Researcher: The surface this binder covers is a patch of phenylalanines, methionines and tyrosines, mixed with polar and charged residues. It belongs to Activator of Hsp90 ATPase homologue 1/2-like C-terminal domain-containing protein.

The target sequence is MDLRFDFYIGATPEQVWHALTSDEGVKSTFFGCTIRSTFQVGDEMAYVGPGKAGDDTVHVYGKILQFEPHHIFSFTEHPGPAYYENHAELQSRVTITLEPVGGCTKLTLIQDQWTENHPSHASASNNWPMMLSSIKTYAETGKTLDFGF

The starting design, a 70-residue minibinder, is KTIPELLQDLKDLADKVEREGGVSPYELFIILMDRLTALQQLAPEMTPEHYAEQQSYVDRVLAYIKRRQQ

Here is the predicted structure of the unmutated complex.
């Protein structure tokens, strides 16, 4: 079952893109991670950040499918190797698009092509609104939401 | 799982975090949200007492995270 979220953000596509891809933006909105990638289509990407011992750990990884600055960011997604023995078989596709709408940016996130019985599918519908709300707040104000994490 | 079993899973998470520490921020988010999502799917059967118990365990987990950031 495909997931879709639409957010209207009071910032430019460039500011939203910064929140989604830059070291500063990703660290602020994705639990201290950064994205390790060349961002070339077909190349690997990973969200790398603090692990159990404070060490750099791969929490999510995949391949870049589209990377058009200020417009489309798409990748395959797997849970990191530390989370499931069969992590390489557990996959989905994330596609984020940005469109200017008046003085705002419309962000659409679609997560589709889920592996059958993917263990993350049920919670993803709750997780994305929290994370996307943090991205919106960051793009608009430079601050994030405090969920206590 | 039943509501009592899911609440026990949430208590076990709080106990583990307070006892051991060393849980990554992302991992903790994923585990906590998995537990809360499972309880949310049983929302029609949740009583005010169930919600109070859920909240107490969530508060314990979040209190630990806050202390670690200091």
């Amino acid at each position: 079952m495909d997931l879709r979220f639409d957010f209207y953000i009071g910032a430019t596509p460039e500011q939203v893109w910064h929140a989604l891809t830059s070291d500063e933006g990703v660290k602020s909105t994705f639990f201290g991670c950064t994205i390790r990638s060349t961002f070339q289509v077909g190349d690997e990407m990973a969200y790398v950040g603090p692990g159990k011992a404070g060490d750099d750990t791969v929490h999510v990884y995949g391949k870049i499918l589209q990377f058009e600055p200020h417009h489309i960011f798409s990748f395959t997604e797997h849970p990191g190797p530390a989370y499931y023995e069969n992590h390489a078989e557990l996959q989905s596709r994330v596609t984020i698009t940005l469109e200017p709408v008046g003085g705002c940016t419309k962000l659409t996130l679609i997560q589709d092509q889920w592996t059958e019985n993917h263990p993350s599918h049920a919670s993803a519908s709750n997780n994305w609104p929290m994370m996307l709300s943090s991205i919106k707040t960051y793009a608009e104000t430079g601050k994030t939401l405090d969920f206590g994490f | 799982k039943t509501i009592p079993e899911l609440l026990q899973d949430l208590k076990d998470l709080a106990d583990k975090v307070e006892r051991e520490g060393g849980v990554s921020p992302y991992e903790l988010f994923i585990i906590l949200m998995d537990r809360l999502t499972a309880l949310q799917q049983l929302a029609p059967e949740m009583t005010p007492e169930h919600y109070a118990e859920q909240q107490s365990y969530v508060d314990r987990v979040l209190a630990y995270i806050k202390r670690r950031q200091q």

Modeller: The binder lays its second helix across that patch, with support from its third. All structures and binding changes here are computed predictions, not laboratory measurements. Each step is compared with the parent sequence, the best design so far.

Researcher: Is the binder's glycine in place of Ser24, with arginine in place of Gln40, a favourable change?

Modeller: No, it is predicted to be unfavourable, so the parent sequence stays. Loop residue Ser24 rests against target Gly51, whereas glycine only grazes Pro50 and Gly51. Arginine, on the second helix, keeps the hydrogen bond to target Asn126. Neither substitution can be blamed individually.

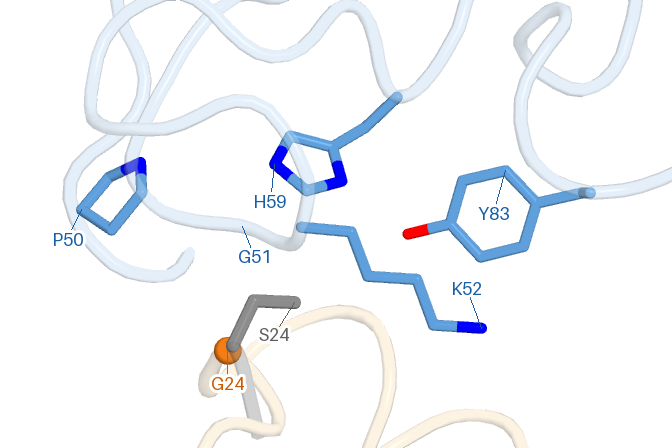
Glycine in place of Ser24 near target Pro50, Gly51 and Lys52, with the old side chain gray, the new residue orange and the target blue. The close-ups each come from a single predicted structure, whose polar contacts are dashed; only those that persist from model to model count as bonds in the text.

Researcher: Would phenylalanine in place of Gln41 tighten or loosen the grip?

Modeller: Loosen it greatly, by prediction. Gln41, on the second helix, only brushes target Ala122, yet the variant has no reliable bound arrangement. So faint a contact does not explain the loss.

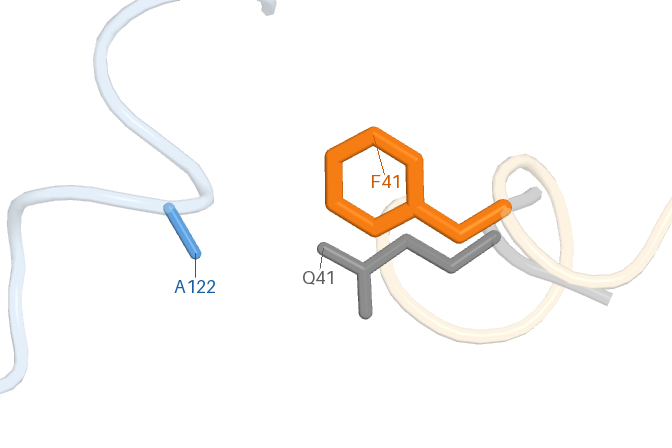
Phenylalanine in place of Gln41, overlaid on the parent pose beside target Ala122.

Researcher: Does leucine in place of Tyr26 leave affinity intact?

Modeller: No, predicted affinity drops sharply. Tyr26, early in the second helix, nestles among target Phe30, Phe31, His59 and Tyr83. Leucine no longer reaches Tyr83, and binder Met33 loses target Asn126. This aromatic pocket probably needs a ring to fill it.

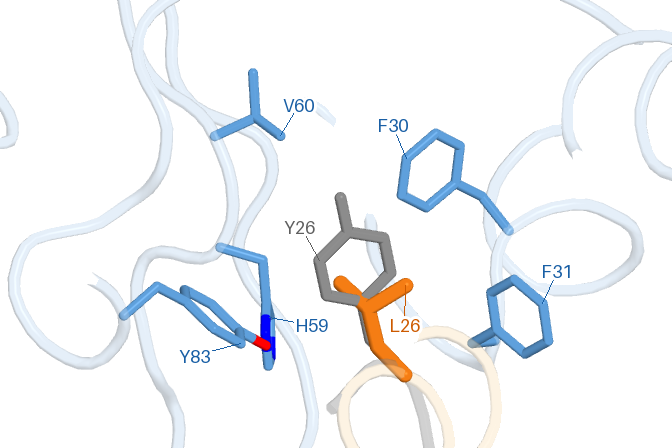
Leucine in place of Tyr26 among target Phe30, Phe31, His59 and Tyr83.

Researcher: Is leucine in place of Glu27 a gain-of-affinity substitution?

Modeller: No, it greatly reduces computed affinity. Glu27, on the second helix, forms a salt bridge with target Lys52 and leans on Tyr83. Leucine cannot pair with a charge, which may contribute, but the variant cannot be placed reliably.

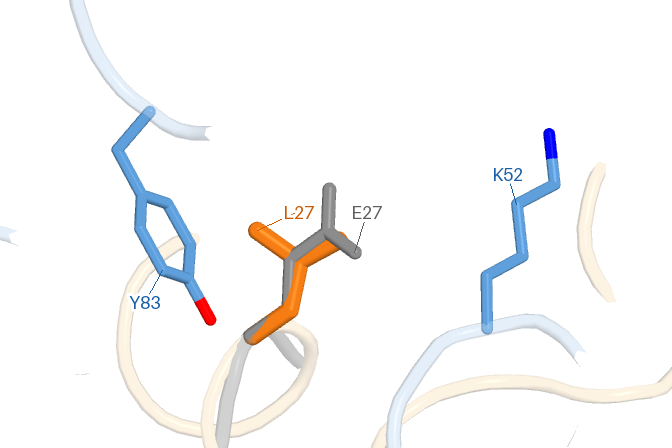
Leucine in place of Glu27 near target Lys52 and Tyr83.

Researcher: What does threonine in place of Ile65 do to affinity?

Modeller: Nothing meaningful; predicted affinity holds steady, and isoleucine stays. Both side chains reach from the third helix to target Phe149. Threonine adds a hydrogen bond to the backbone of target Gly148, without evident benefit.

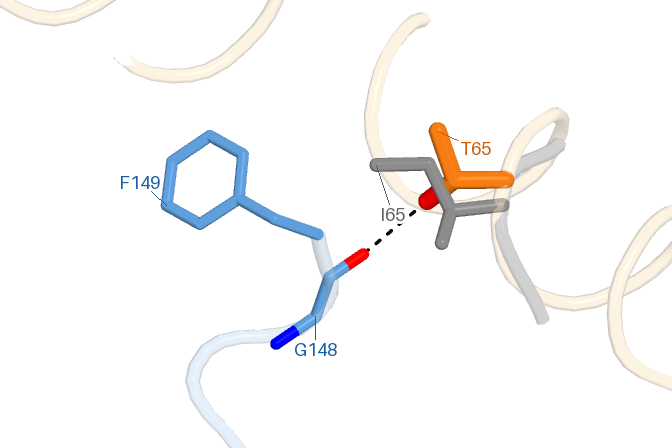
Threonine in place of Ile65 beside target Gly148 and Phe149.

Researcher: Does alanine in place of Ile65 compromise binding?

Modeller: No, it is a large predicted improvement and gives the new parent sequence. Alanine still meets target Phe149, and binder Arg68 gains a hydrogen bond to that residue's backbone, although binder Asp34 loses its bond to target Ser123. Isoleucine and threonine both branch near the backbone, so removing that bulk may let Phe149 settle better.

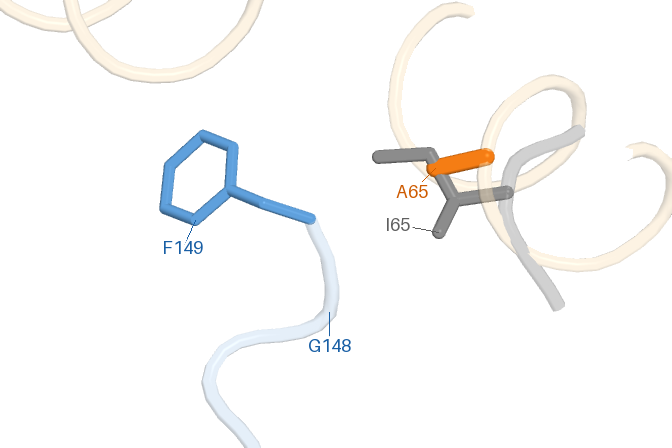
Alanine in place of Ile65 beside target Gly148 and Phe149.

Researcher: Is serine in place of Tyr26, with asparagine in place of Phe29, favourable?

Modeller: No, the prediction is strongly unfavourable, with no dependable placement. Tyr26 fills its aromatic pocket, while Phe29, a turn along the helix, lies against target Phe31, Asn127, Met130, Met131 and Phe149. Small polar side chains probably cannot cover these largely hydrophobic surfaces.

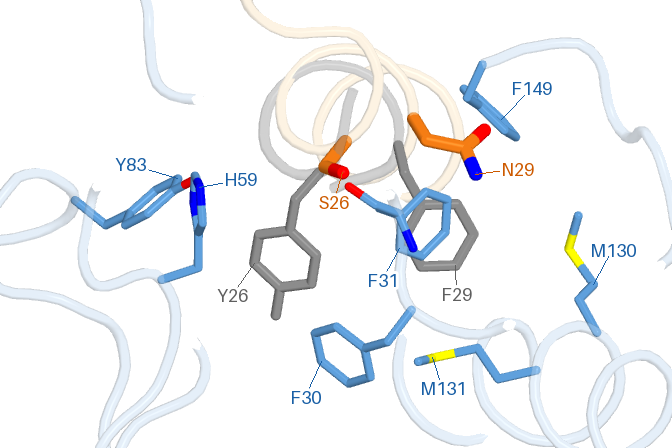
Serine in place of Tyr26 and asparagine in place of Phe29, overlaid on the parent pose near target Phe31, Tyr83 and Met130.

Researcher: Would tyrosine in place of Met33, with serine in place of Thr37, tighten or loosen the grip?

Modeller: Loosen it markedly in the prediction, leaving the arrangement uncertain. On the second helix, Met33 contacts target Asn126, Asn127 and Met130, while Thr37 touches target Ala122 and Ser123 and hydrogen-bonds to Asn126. A rigid ring may fit poorly, or threonine's methyl group may be missed.

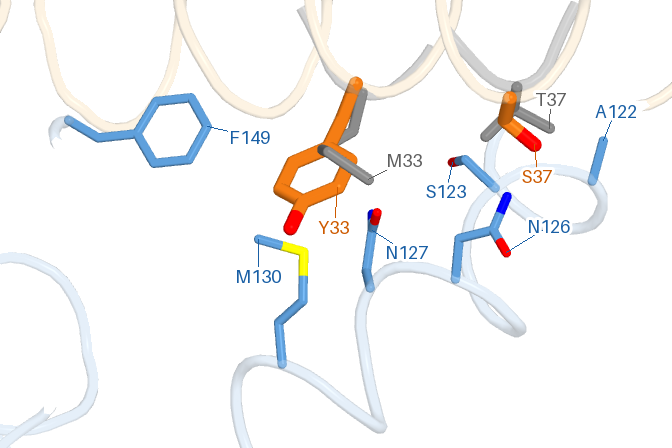
Tyrosine in place of Met33 and serine in place of Thr37, overlaid on the parent pose near target Ser123, Asn126 and Met130.

Researcher: Does threonine in place of Phe29, with leucine in place of Asp34, leave affinity intact?

Modeller: No, expected affinity falls steeply, and no trustworthy complex emerges. Asp34, on the second helix, only skims target Pro119 and Ser123. Losing the well-surrounded ring of Phe29 seems the likelier cause, though this step cannot separate the two.

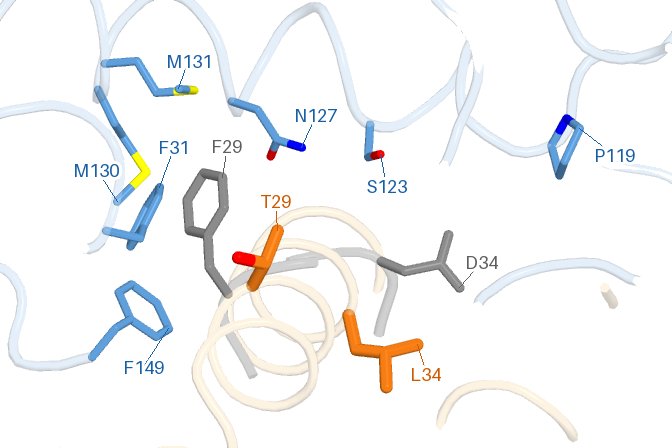
Threonine in place of Phe29 and leucine in place of Asp34, overlaid on the parent pose near target Phe31, Ser123 and Met130.

Researcher: Does valine in place of Leu32, with arginine in place of Gln69, gain affinity?

Modeller: Yes, predicted affinity improves, and both enter the parent sequence. Valine, on the second helix, keeps leucine's contact with target Phe149. Gln69, on the third, hardly reaches that residue, whereas arginine forms a salt bridge with target Asp146 and a hydrogen bond to the Gly148 backbone. Binder Asp34 also regains its bond to target Ser123. The charge pair plausibly helps, but its effect is not isolated.

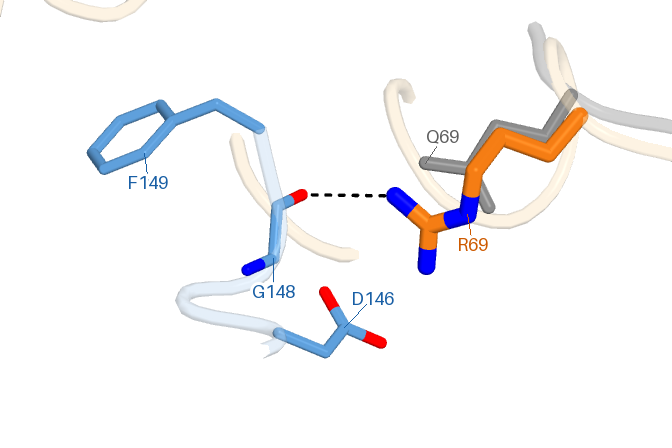
Arginine in place of Gln69 near target Asp146, Gly148 and Phe149.

Researcher: What does tryptophan in place of Gly22, with isoleucine in place of Met33, do to affinity?

Modeller: Lowers it greatly, as modelled, with no credible bound position. Loop residue Gly22 just grazes target Lys52, and Met33 lies against target Asn127 and Met130. The loop may need glycine's flexibility, or branched isoleucine may lack methionine's reach.

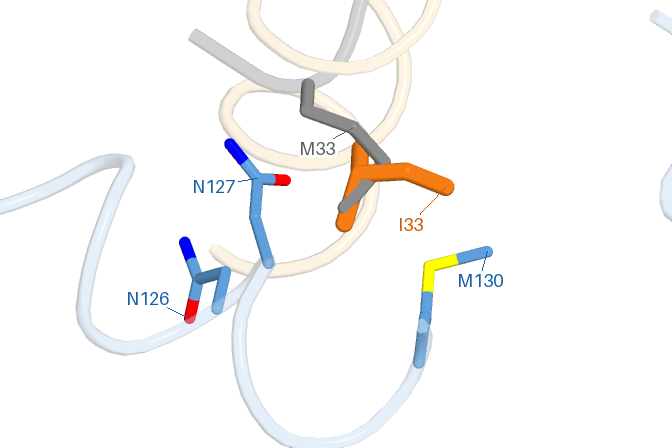
Isoleucine in place of Met33 near target Asn126, Asn127 and Met130.

Researcher: Does aspartate in place of Glu27, with lysine in place of Val32, compromise binding?

Modeller: Yes, predicted binding suffers severely, and the variant's placement is unresolved. Glu27 rests on target Tyr83, and Val32 on target Phe149. Aspartate keeps the charge but shortens the reach, while lysine brings a charge to a hydrophobic contact. Either could be responsible.

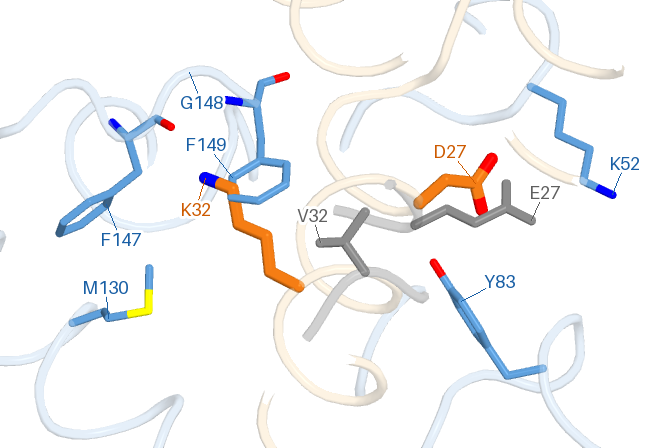
Aspartate in place of Glu27 and lysine in place of Val32, overlaid on the parent pose near target Lys52, Tyr83 and Phe149.

Researcher: Is alanine in place of Thr37 a favourable change?

Modeller: No, it is predicted to be very unfavourable. Alanine touches target Asn126 but gives up the hydrogen bond to it and the contacts with Ala122 and Ser123. Binder Gln40 loses its own bond to Asn126, suggesting that threonine supports a small polar network.

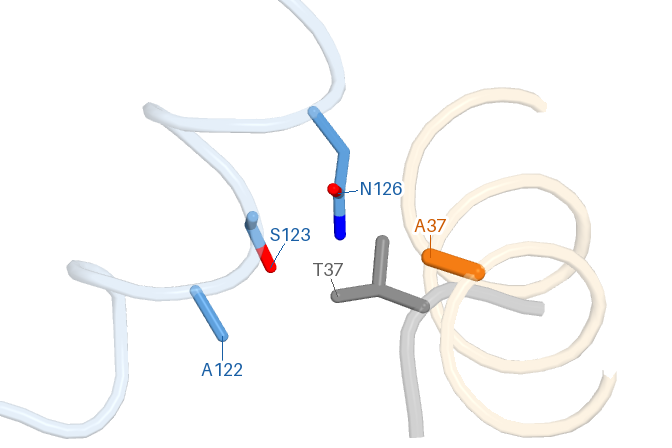
Alanine in place of Thr37 near target Ala122, Ser123 and Asn126.

Researcher: Would tyrosine in place of Glu27, with aspartate in place of Gln40, tighten or loosen the grip?

Modeller: The modelled grip loosens considerably. Tyrosine keeps contact with target Tyr83 and adds Lys52, but the shorter aspartate loses the hydrogen bond to target Asn126. Other contacts shift: binder Tyr26 trades target Val60 for Cys33, and binder Leu28 leaves target Phe149. The new contacts apparently do not make up for the losses.

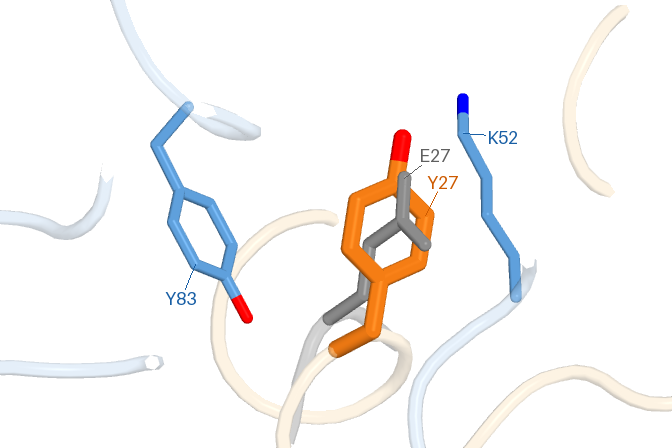
Tyrosine in place of Glu27 near target Lys52 and Tyr83.

Researcher: Does phenylalanine in place of Tyr26 leave affinity intact?

Modeller: Yes, predicted affinity is about the same, and the parent sequence keeps tyrosine. Either ring meets target Phe30, Phe31, His59, Val60 and Tyr83. Together with the leucine result, this suggests that the ring matters and the hydroxyl is dispensable.

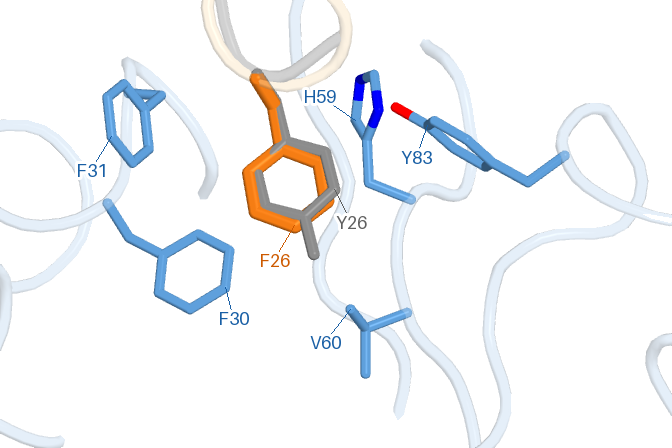
Phenylalanine in place of Tyr26 among target Phe30, Phe31, His59, Val60 and Tyr83.

Researcher: Does tyrosine in place of Gln41, with glutamine in place of Arg69, gain affinity?

Modeller: No, computed affinity is much reduced. Neither new side chain holds a steady contact, and arginine's links to target Asp146 and Gly148 vanish. Binder Val32, Met33 and Asp34 also lose contacts, though binder Glu20 gains a salt bridge with target Lys52. Since phenylalanine alone at position 41 also fares badly, both substitutions may contribute.

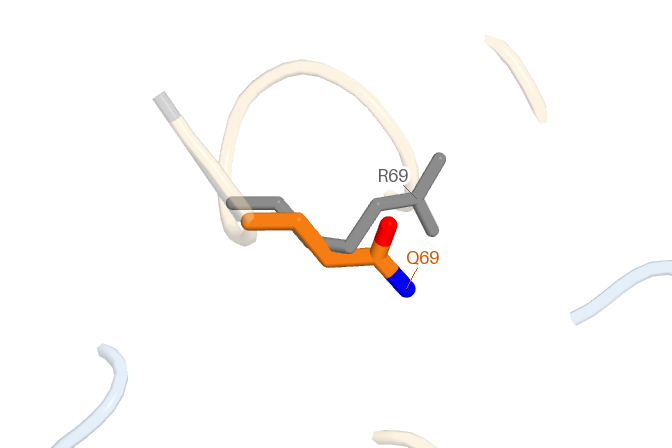
Glutamine in place of Arg69, with the parent binder overlaid on the new pose and no target residue close enough to draw.

Researcher: What does tyrosine in place of Val23, with glycine in place of Ser24, do to affinity?

Modeller: Raises it, by prediction, and both loop substitutions are kept. Val23 has no stable target contact, whereas tyrosine lies against target Lys52. Glycine trades serine's contact with target Gly51 for light touches along that loop. Binder Glu20 gains a salt bridge with Lys52, binder Gly22 forms a backbone-to-backbone hydrogen bond with it, and binder Glu27 meets Gly51. Glycine also appears in an earlier losing pair, so any benefit from it may depend on context.

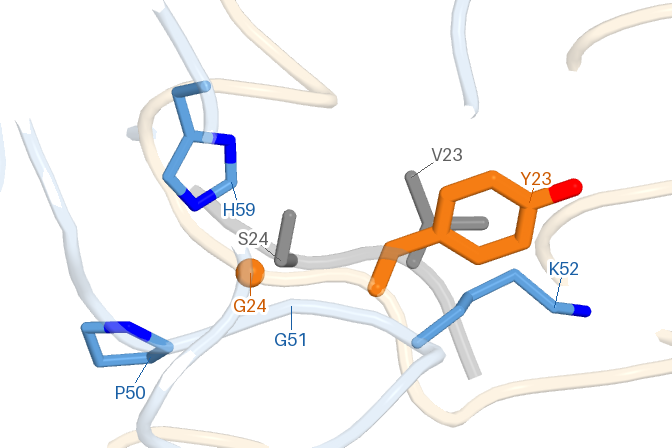
Tyrosine in place of Val23 and glycine in place of Ser24 near target Pro50, Gly51 and Lys52.

Researcher: Does lysine in place of Leu28 compromise binding?

Modeller: Yes, predicted binding is far weaker, so leucine stays. From the second helix it presses against target Phe149, which lysine scarcely reaches. Binder Ala65 loses Phe149 too, and binder Ile30 loses target Tyr83. A charge probably disrupts the hydrophobic cluster around Phe149.

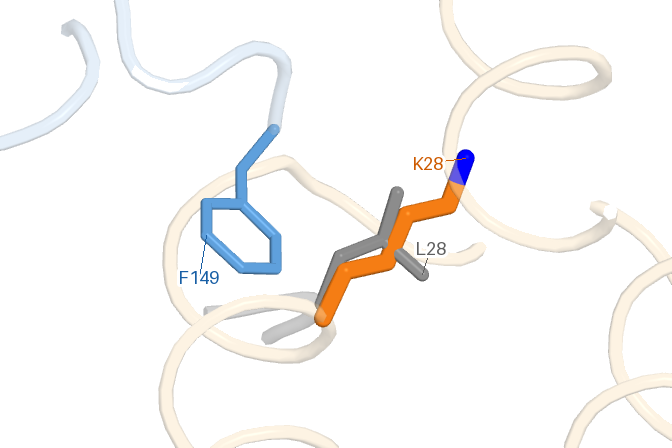
Lysine in place of Leu28 beside target Phe149.

Researcher: Which design is best overall?

Modeller: The one carrying Tyr23, Gly24, Val32, Ala65 and Arg69. It is predicted to bind far better than the start, with a confidently modelled interface.

Its sequence is KTIPELLQDLKDLADKVEREGGYGPYELFIIVMDRLTALQQLAPEMTPEHYAEQQSYVDRVLAYAKRRRQ

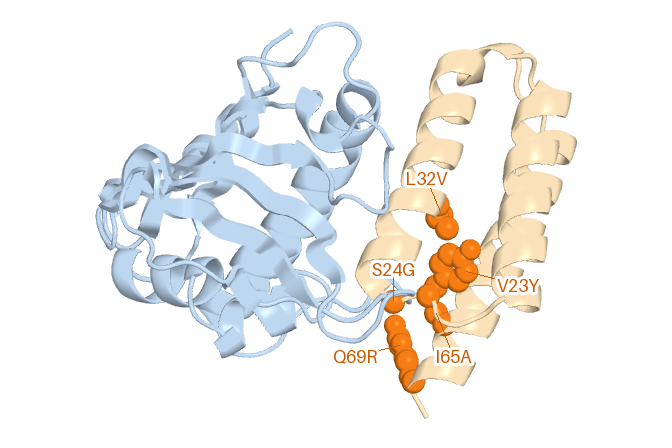
The whole final complex, with the target pale blue, the binder pale orange and side chains that differ from the start as orange spheres.

Researcher: What does this target want from a binder?

Modeller: The predictions favour a hydrophobic centre on the binder's second helix: tyrosine or phenylalanine at 26 for the aromatic pocket, and probably Phe29 and flexible Met33 against target Met130. Around target Phe149, they favour nonpolar Leu28 and Val32, with a small alanine at 65.

At the edges, they favour matched polar groups: binder Thr37 and Gln40 for target Asn126, binder Arg69 for target Asp146, and binder Glu20 and Glu27, with the Tyr23 and Gly24 loop, around target Lys52. Preferences drawn only from paired substitutions are less certain.

They disfavour lysine beside target Phe149 and, on the binder, losing the rings at 26 or 29, leucine at 27, alanine at 37 and aromatic side chains at 41.